Scientist: The target is phosphoglycerate mutase from the Parcubacteria group: MRLYIDVMRHAHATKVPGVDDLYRPLSEMGISQALAARDRYRNEFEKIRLVLHSPAPRALCTAAIIIGEVRQPFINVDRLWTFRNQRFGNQQWQAFDKYGYELPKYLEDPVAAEAMHYFGSHAAIEVLNQMDLMLGLGDYDGDIVIVAGHAVCSNFLAFHLSGKQDDNVFKIALAETRRLRLVFEDGKYVGIAKDDH

The starting nanobody, numbered sequentially, is: QVQLVETGGGLVQPGGSLRLSCTASGFTISGYDMTWYRQAPGKQRELVAVISSANGSTNYTDSVRGRFTISRDNTKNMVYLQMNSLKPEDTAVYYCNVRFGKSWGQGTQVTVSS

This is the structural model for those sequences.
């Protein structure tokens, strides 16, 4: 049975003075991006089995706008938010503040890389756990699981979902609403689907 | 037919160790990512550990990370879970499977109590 995991970057969000970064809302541009992104799924809505999202409302809202016709579970996964662990949370904040969306910089800095691999490892195991609970209910051939998260974080998550074997996930800088589509055959990771990133 | 037989469970004191074994038959594990799960009374089954078919890389849930080690022997068609520094919270029935597999063995009971 073939299974897809779409690791998605949320749409454009705006800063609001005095608002915690976790709760930054989608901008008007972000809403337009998400509406336009529906086209990537127009022939696949019936195959979307499960939506996992970070606790950030912008991640949930991005997925909901793109696939709002889907009547499948939306499940919050706290581990998709990078700042939960005190030790690595500080290192993650420092890396984000210093490097922003410059993915190669995280890989070149051993402290940043360690913190992001901590995130990716813990996020991946919880994503897999949620999928095992839901997919054990039937035939999932051709099904899609959406994982709505954040730039850079999504690349590290995808690496760990691959079983730490596919460095190609780090060669792709995800644009807003774009995804890495991971392909599994009979539970075995086989690669990244070709896609517009 | 696909069969998974888990062995090696038992009663152990906190801080003790156990090594679980999983014997697979009806298929060859060498091509599959293999997993250990556990189910405590009144709880849903949870993933514990994963080992990749390709490069043997491993991952673990937070509660066992650093204490448990998953390994595989493709020539014997077996998967193992070395459990060290056992805690009462580790008490459960333990199962192995292929990732996303639907066939389940009977599991092996691990009880950690003082």
């Amino acid at each position: 049975m073939r299974l897809y995991i779409d690791v998605m970057r949320h749409a454009h969000a705006t800063k609001v003075p005095g608002v915690d970064d976790l709760y930054r809302p989608l901008s008007e541009m972000g809403i337009s991006q998400a509406l336009a992104a529906r086209d990537r799924y127009r022939n696949e809505f019936e195959k979307i089995r499960l939506v996992l999202h970070s606790p950030a409302p912008r991640a949930l809202c991005t997925a909901a706008i793109i696939i709002g016709e889907v009547r499948q579970p939306f499940i919050n996964v706290d581990r998709l938010w990078t700042f939960r662990n005190q030790r690595f949370g500080n290192q993650q904040w420092q890396a984000f503040d210093k490097y922003g969306y410059e993915l190669p910089k995280y890989l070149e800095d051993p402290v940043a890389a360690e913190a992001m691999h901590y995130f990716g490892s813990h996020a991946a195991i919880e994503v897999l756990n949620q999928m095992d609970l839901m997919l054990g209910l039937g035939d999932y051939d051709g099904d899609i699981v959406i994982v709505a998260g954040h730039a850079v974080c999504s690349n590290f998550l995808a690496f760990h979902l691959s079983g730490k074997q596919d460095d190609n996930v780090f060669k792709i800088a995800l644009a807003e609403t774009r995804r890495l589509r991971l392909v599994f055959e009979d539970g075995k990771y086989v690669g990244i689907a070709k896609d517009d990133h | 037919q696909v069969q998974l037989v888990e062995t090696g469970g038992g009663l152990v004191q906190p801080g003790g160790s156990l090594r679980l074994s999983c014997t697979a038959s009806g298929f060859t594990i060498s091509g599959y990512d293999m997993t250990w799960y556990r189910q405590a009374p009144g709880k849903q089954r949870e993933l514990v550990a994963v080992i990749s078919s390709a490069n043997g890389s491993t991952n673990y849930t937070d509660s066992v990370r650093g204490r448990f080690t998953i390994s595989r022997d493709n020539t014997k068609n077996m998967v193992y879970l070395q459990m060290n520094s056992l805690k009462p919270e580790d008490t459960a029935v333990y199962y192995c499977n292929v990732r996303f597999g639907k066939s389940w063995g009977q599991g092996t009971q691990v009880t950690v109590s003082s």

Colleague: All structures and binding outcomes here are computed, not measured.

Scientist: Binder Phe100, in CDR3, rests against target Leu3, Leu128, Met131, Asp132, Tyr140 and Gly187. Judge the Phe100Asp mutant: does predicted binding drop?

Colleague: Yes, sharply, and no reliable pose emerges. This mostly hydrophobic patch probably needs the ring and rejects a charge.

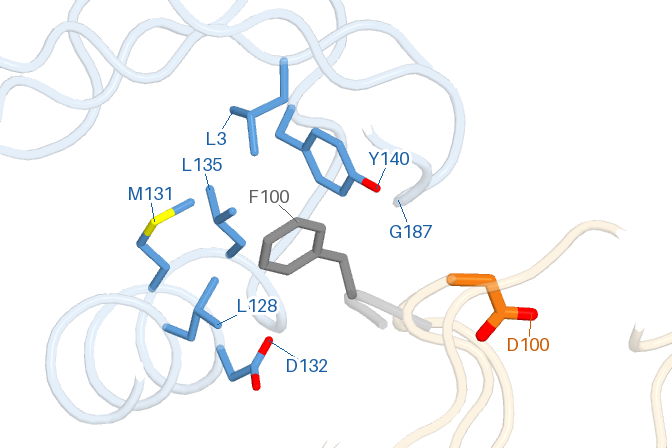
Phe100Asp overlaid on the earlier pose, with the old side chain gray, the new orange, and target residues including Leu128, Met131 and Tyr140 blue. Throughout, dashed lines are the polar contacts of just the one model drawn; the discussion ignores those that don't recur across predictions.

Scientist: Tyr32, in CDR1, grazes target Asp186. Does Tyr32Val improve recognition?

Colleague: No, predicted recognition is unaffected. Valine also grazes Asp186, while binder Phe100 loses contact with target Gly187. The tyrosine seems dispensable.

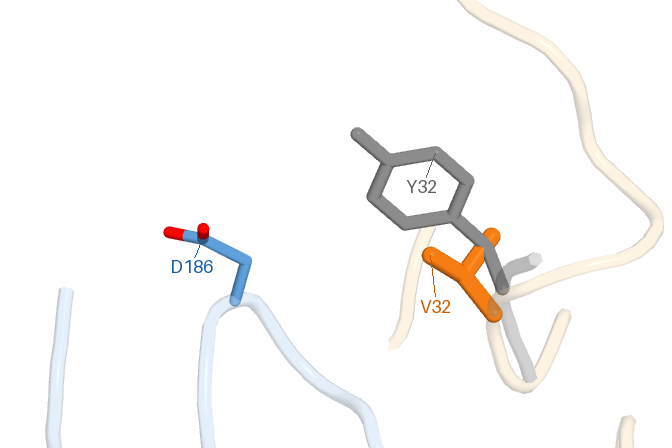
Tyr32Val beside target Asp186.

Scientist: Asn59, in CDR2, hydrogen-bonds to target Ser121's side chain and backbone and touches Ile125. Is Asn59Ile harmful or helpful?

Colleague: Very harmful, the predictions suggest, leaving no dependable pose. Isoleucine's side chain cannot make those hydrogen bonds, which likely anchor the binder.

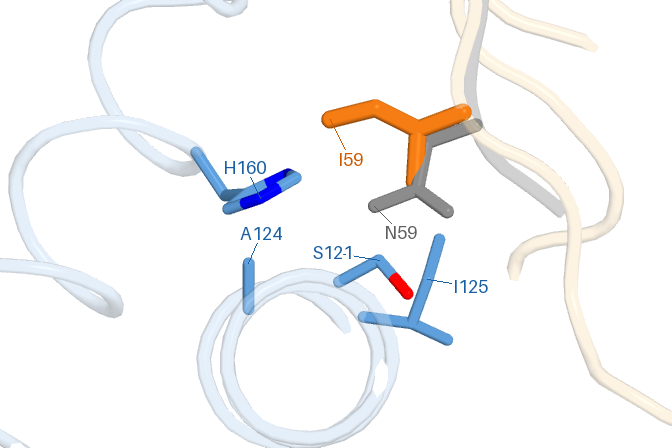
Asn59Ile with target Ser121, Ala124 and Ile125.

Scientist: Asp33, in CDR1, only brushes target Gly187. If Asp33His were the only difference from the running best, would binding remain the same?

Colleague: No, it is predicted to fall steeply, with no trustworthy pose. So faint an original contact doesn't explain that; perhaps the polar ring suits its surroundings poorly.

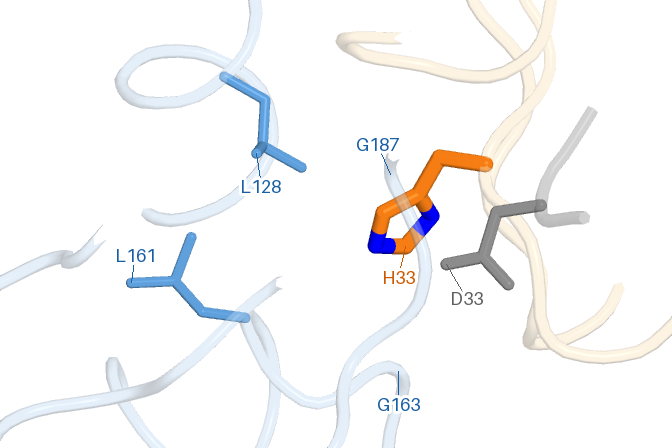
Asp33His with target Leu128, Leu161, Gly163 and Gly187.

Scientist: Ala54, in CDR2, hardly reaches target Gln165. Characterise the outcome of Ala54Ser.

Colleague: Essentially unchanged binding, as modelled. Serine hydrogen-bonds to Gln165, but that may merely replace bonds to water.

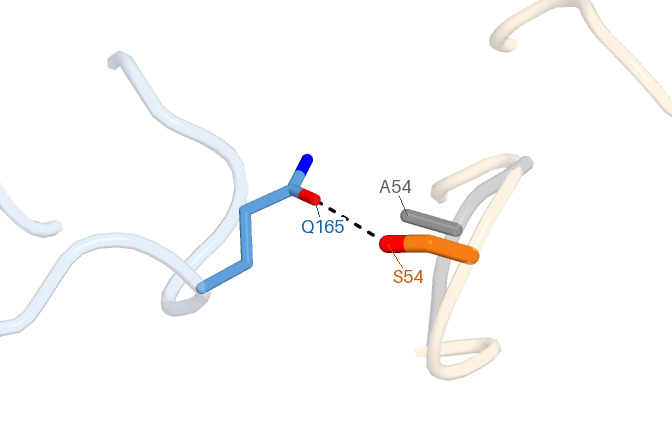
Ala54Ser beside target Gln165.

Scientist: Ser57, in CDR2, hydrogen-bonds to target Gly163's backbone and touches Lys164. Can I order Ser57His without worrying about losing binding?

Colleague: Yes, predicted binding holds steady. Histidine leans on both residues, perhaps offsetting the lost hydrogen bond. The starting design remains the running best.

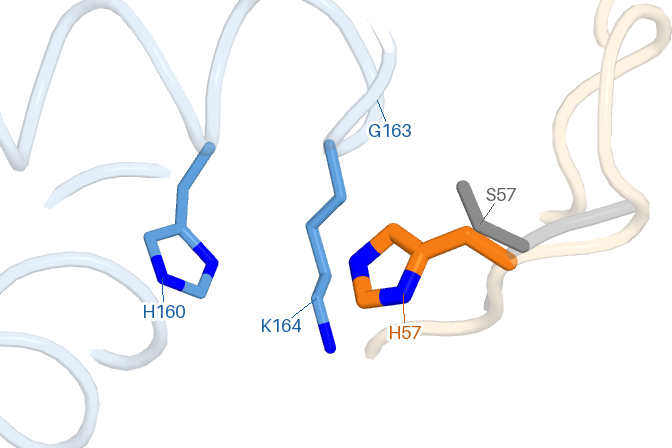
Ser57His with target His160, Gly163 and Lys164.

Scientist: Arg99, in CDR3, lies against target Leu128. Judge Arg99Gln: does binding drop?

Colleague: No, predicted binding climbs, making this the running best. Glutamine touches target Gly187 and hydrogen-bonds to its backbone, while binder Arg45 gains a salt bridge to target Asp132. Removing a long, charged side chain from beside leucine plausibly helps.

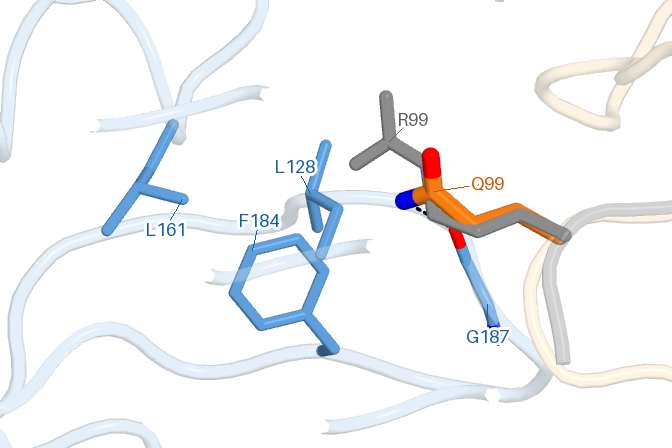
Arg99Gln with target Leu128, Phe184 and Gly187.

Scientist: Starting from that glutamine and its bond to target Gly187, does Gln99Leu improve recognition?

Colleague: Yes, computed recognition improves, and leucine is carried forward. It still touches Gly187 without the hydrogen bond, suggesting that hydrophobic fit matters more here.

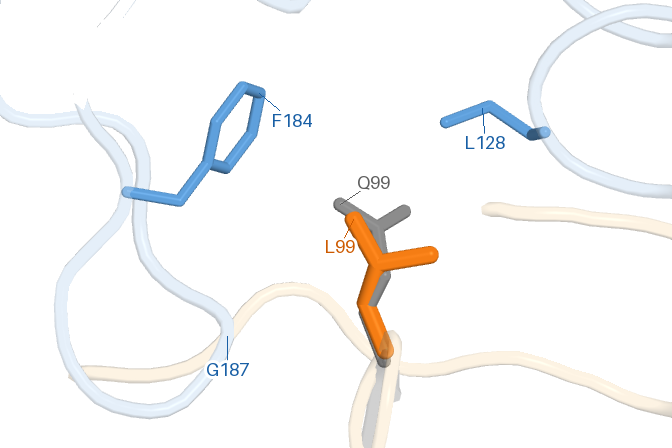
Gln99Leu with target Leu128, Phe184 and Gly187.

Scientist: With Leu99 against target Gly187, is Leu99Trp harmful or helpful?

Colleague: Severely harmful, apparently: the prediction finds no convincing pose. Tryptophan is hydrophobic too, but probably too bulky.

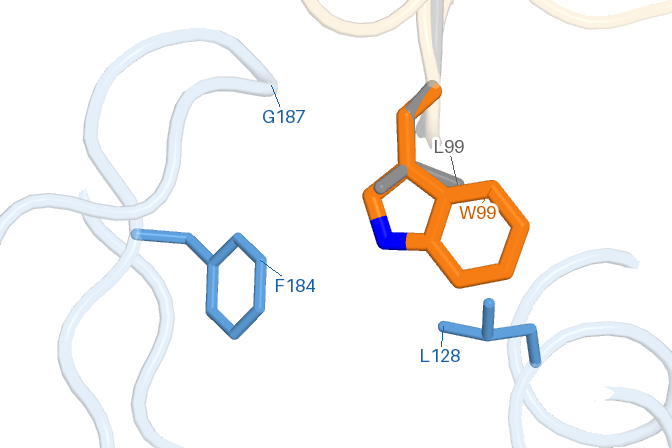
Leu99Trp overlaid on the earlier pose, with target Leu128, Phe184 and Gly187.

Scientist: Ser52, in CDR2, skims target Gly163 and Gln165. With Ser52Ala as the only difference, would binding remain the same?

Colleague: Yes, it is expected to stay about level. Alanine skims only Gly163, so the hydroxyl seems to add little. Serine stays.

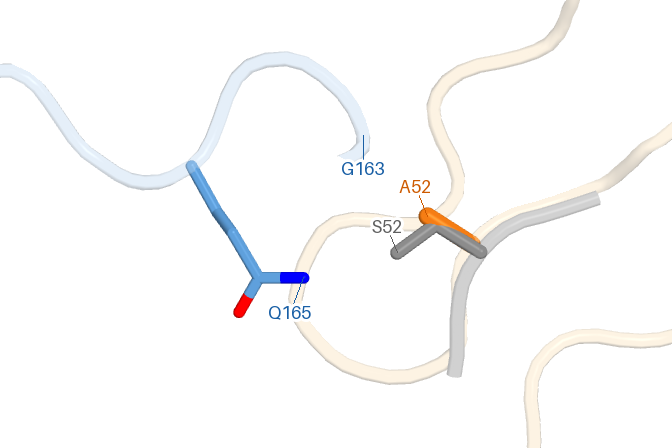
Ser52Ala with target Gly163 and Gln165.

Scientist: In the running best, Tyr32 now rests on target Asp186. Characterise Tyr32Val in this background.

Colleague: Improved binding, by prediction, so valine is kept. It only lightly touches target Asp186 and Gly187, which doesn't explain the gain. The same change was neutral alongside binder Arg99, so its value appears to depend on context.

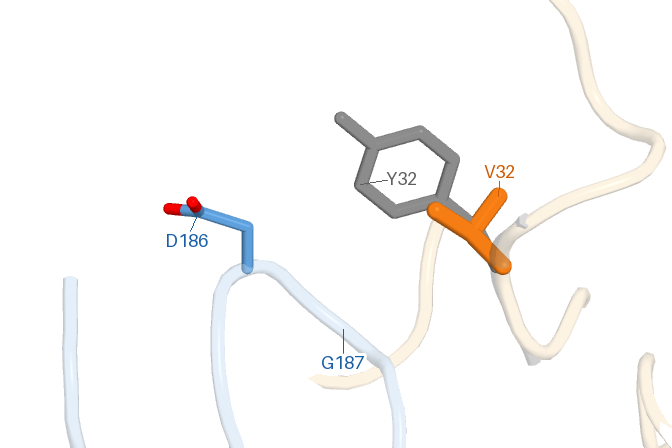
Tyr32Val with target Asp186 and Gly187.

Scientist: Leu99 now contacts target Phe184. Can I order Leu99Asn without worrying about losing binding?

Colleague: No, predicted binding drops heavily. Asparagine touches target Gly187 instead, and binder Asp33 loses a backbone hydrogen bond to that glycine. Polar and shorter than glutamine, asparagine probably fills this hydrophobic spot poorly.

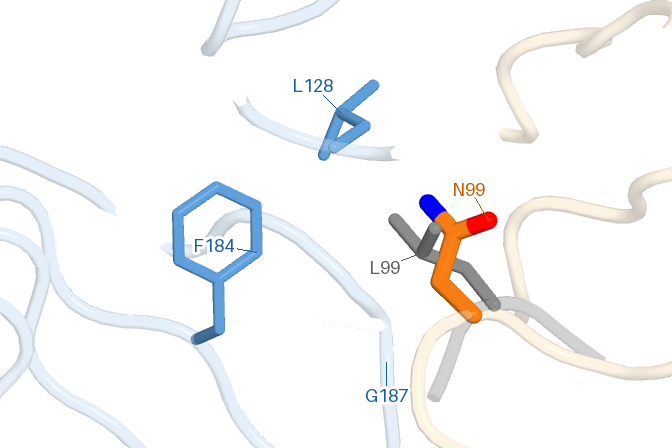
Leu99Asn with target Leu128, Phe184 and Gly187.

Scientist: Ser52 still just skims target Gly163 and Gln165. Judge Ser52Glu: does binding drop?

Colleague: Yes, modelled binding plunges. Glutamate presses on Gly163, while binder Asn55 and Ser57 lose their respective hydrogen bond and packing with target Lys164. Since alanine was tolerated, the larger, charged side chain probably disturbs the loop's fit.

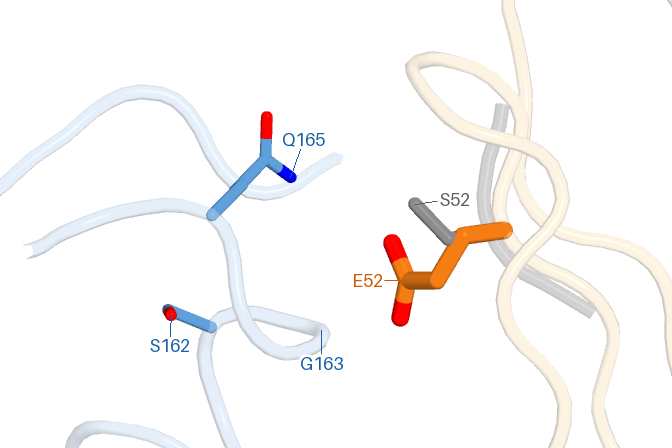
Ser52Glu with target Ser162, Gly163 and Gln165.

Scientist: Asn55, in CDR2, hydrogen-bonds to the backbone of target Gly163 and Lys164. Does Asn55Phe improve recognition?

Colleague: No, predicted recognition worsens. Phenylalanine settles against target Gln165, which seemingly cannot repay the lost hydrogen bonds.

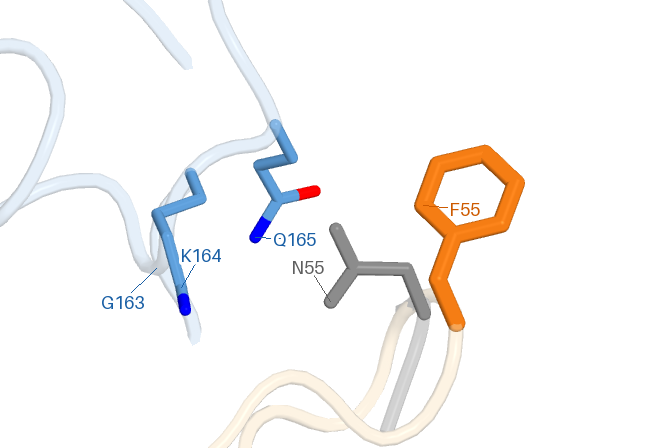
Asn55Phe with target Gly163, Lys164 and Gln165.

Scientist: Asp33 shares a backbone-to-backbone hydrogen bond with target Gly187. Is Asp33Phe harmful or helpful?

Colleague: Helpful, by prediction, and it joins the running best. The bond survives, and the ring nestles against target Ser162, Gly163, Phe184 and Tyr189. Binder Val32 gains contact with target Lys188, and Leu99 with target Leu128, although Asn55 loses its bond to Gly163 and Ser57 its packing on Lys164. A nonpolar ring probably suits these aromatic neighbours better than histidine, though histidine was tried in an earlier background.

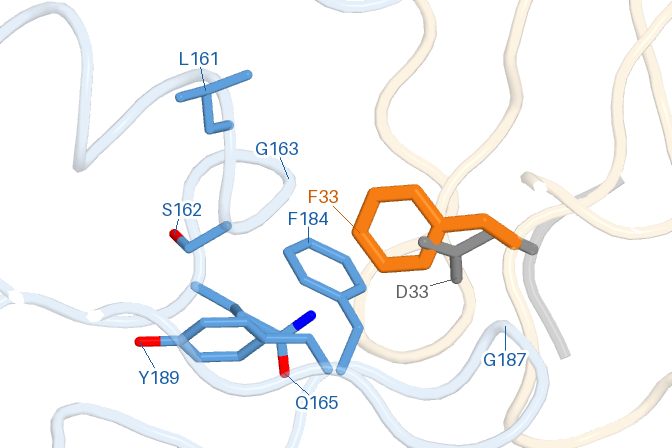
Asp33Phe with target Ser162, Gly163, Phe184, Gly187 and Tyr189.

Scientist: Ser57 retains its hydrogen bond to target Gly163's backbone. With Ser57Val as the only difference, would binding remain the same?

Colleague: Yes, roughly the same, as computed, so serine stays. Valine trades the bond for contact with target Lys164, and binder Ala54 loses its packing on target Gln165. As with histidine, this position seems forgiving.

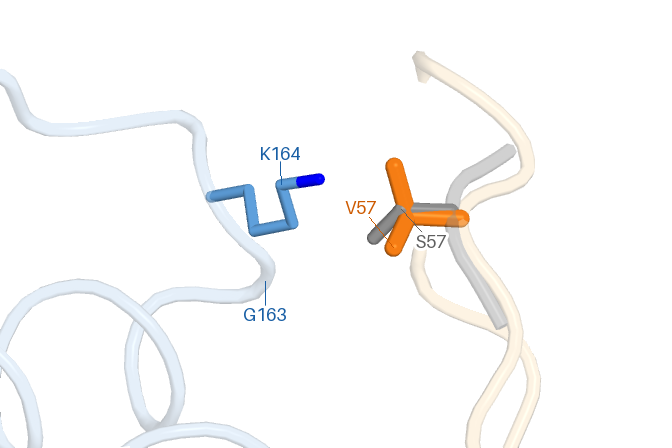
Ser57Val with target Gly163 and Lys164.

Scientist: Leu99 now sits against both target Leu128 and Phe184. Characterise the outcome of Leu99Arg.

Colleague: Greatly impaired binding, as predicted, with no credible pose. Restoring arginine likely forces length and charge into a hydrophobic site, perhaps tighter now with binder Phe33 present.

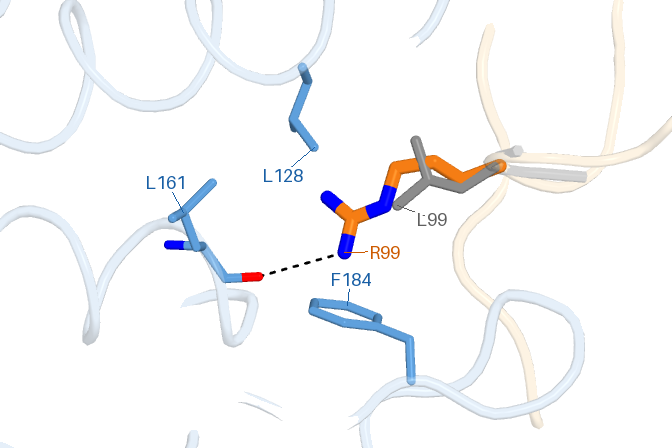
Leu99Arg with target Leu128, Leu161 and Phe184.

Scientist: Which design is best overall?

Colleague: Tyr32Val/Asp33Phe/Arg99Leu, predicted to bind far better than the start, with a confidently modelled interface. Its sequence is: QVQLVETGGGLVQPGGSLRLSCTASGFTISGVFMTWYRQAPGKQRELVAVISSANGSTNYTDSVRGRFTISRDNTKNMVYLQMNSLKPEDTAVYYCNVLFGKSWGQGTQVTVSS

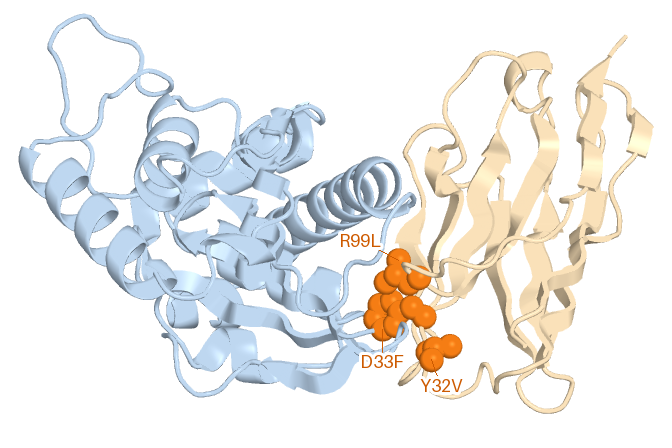
The final complex, with the target pale blue, the binder pale orange and the changed side chains as orange spheres.

Scientist: What does this target want from a binder?

Colleague: The predictions favor hydrophobic side chains of suitable size across the patch around target Leu128, Met131, Tyr140, Phe184 and Tyr189: phenylalanine at binder positions 33 and 100, and leucine at 99. In that company, valine does better than tyrosine at 32.

They also favor polar anchors, especially binder Asn59 bonding to target Ser121. Asn55 is preferred to phenylalanine, although its bonds are absent from the final model. In the binder's framework, Tyr37 and Arg45 engage target Asp132, Leu47 lies along Ile125, Leu128 and Asn129, and Asp62 and Arg65 bond to His122, with Asp62 also pairing with target Arg79. None of these framework residues was varied, so their importance is inferred from contacts.

Binder position 52 seems to need a small side chain, while 54 and 57 tolerate the changes tried. The predictions argue against charge at 99 or 100, tryptophan or asparagine at 99, histidine at 33, glutamate at 52, and swapping the amides at 55 and 59 for hydrophobic groups.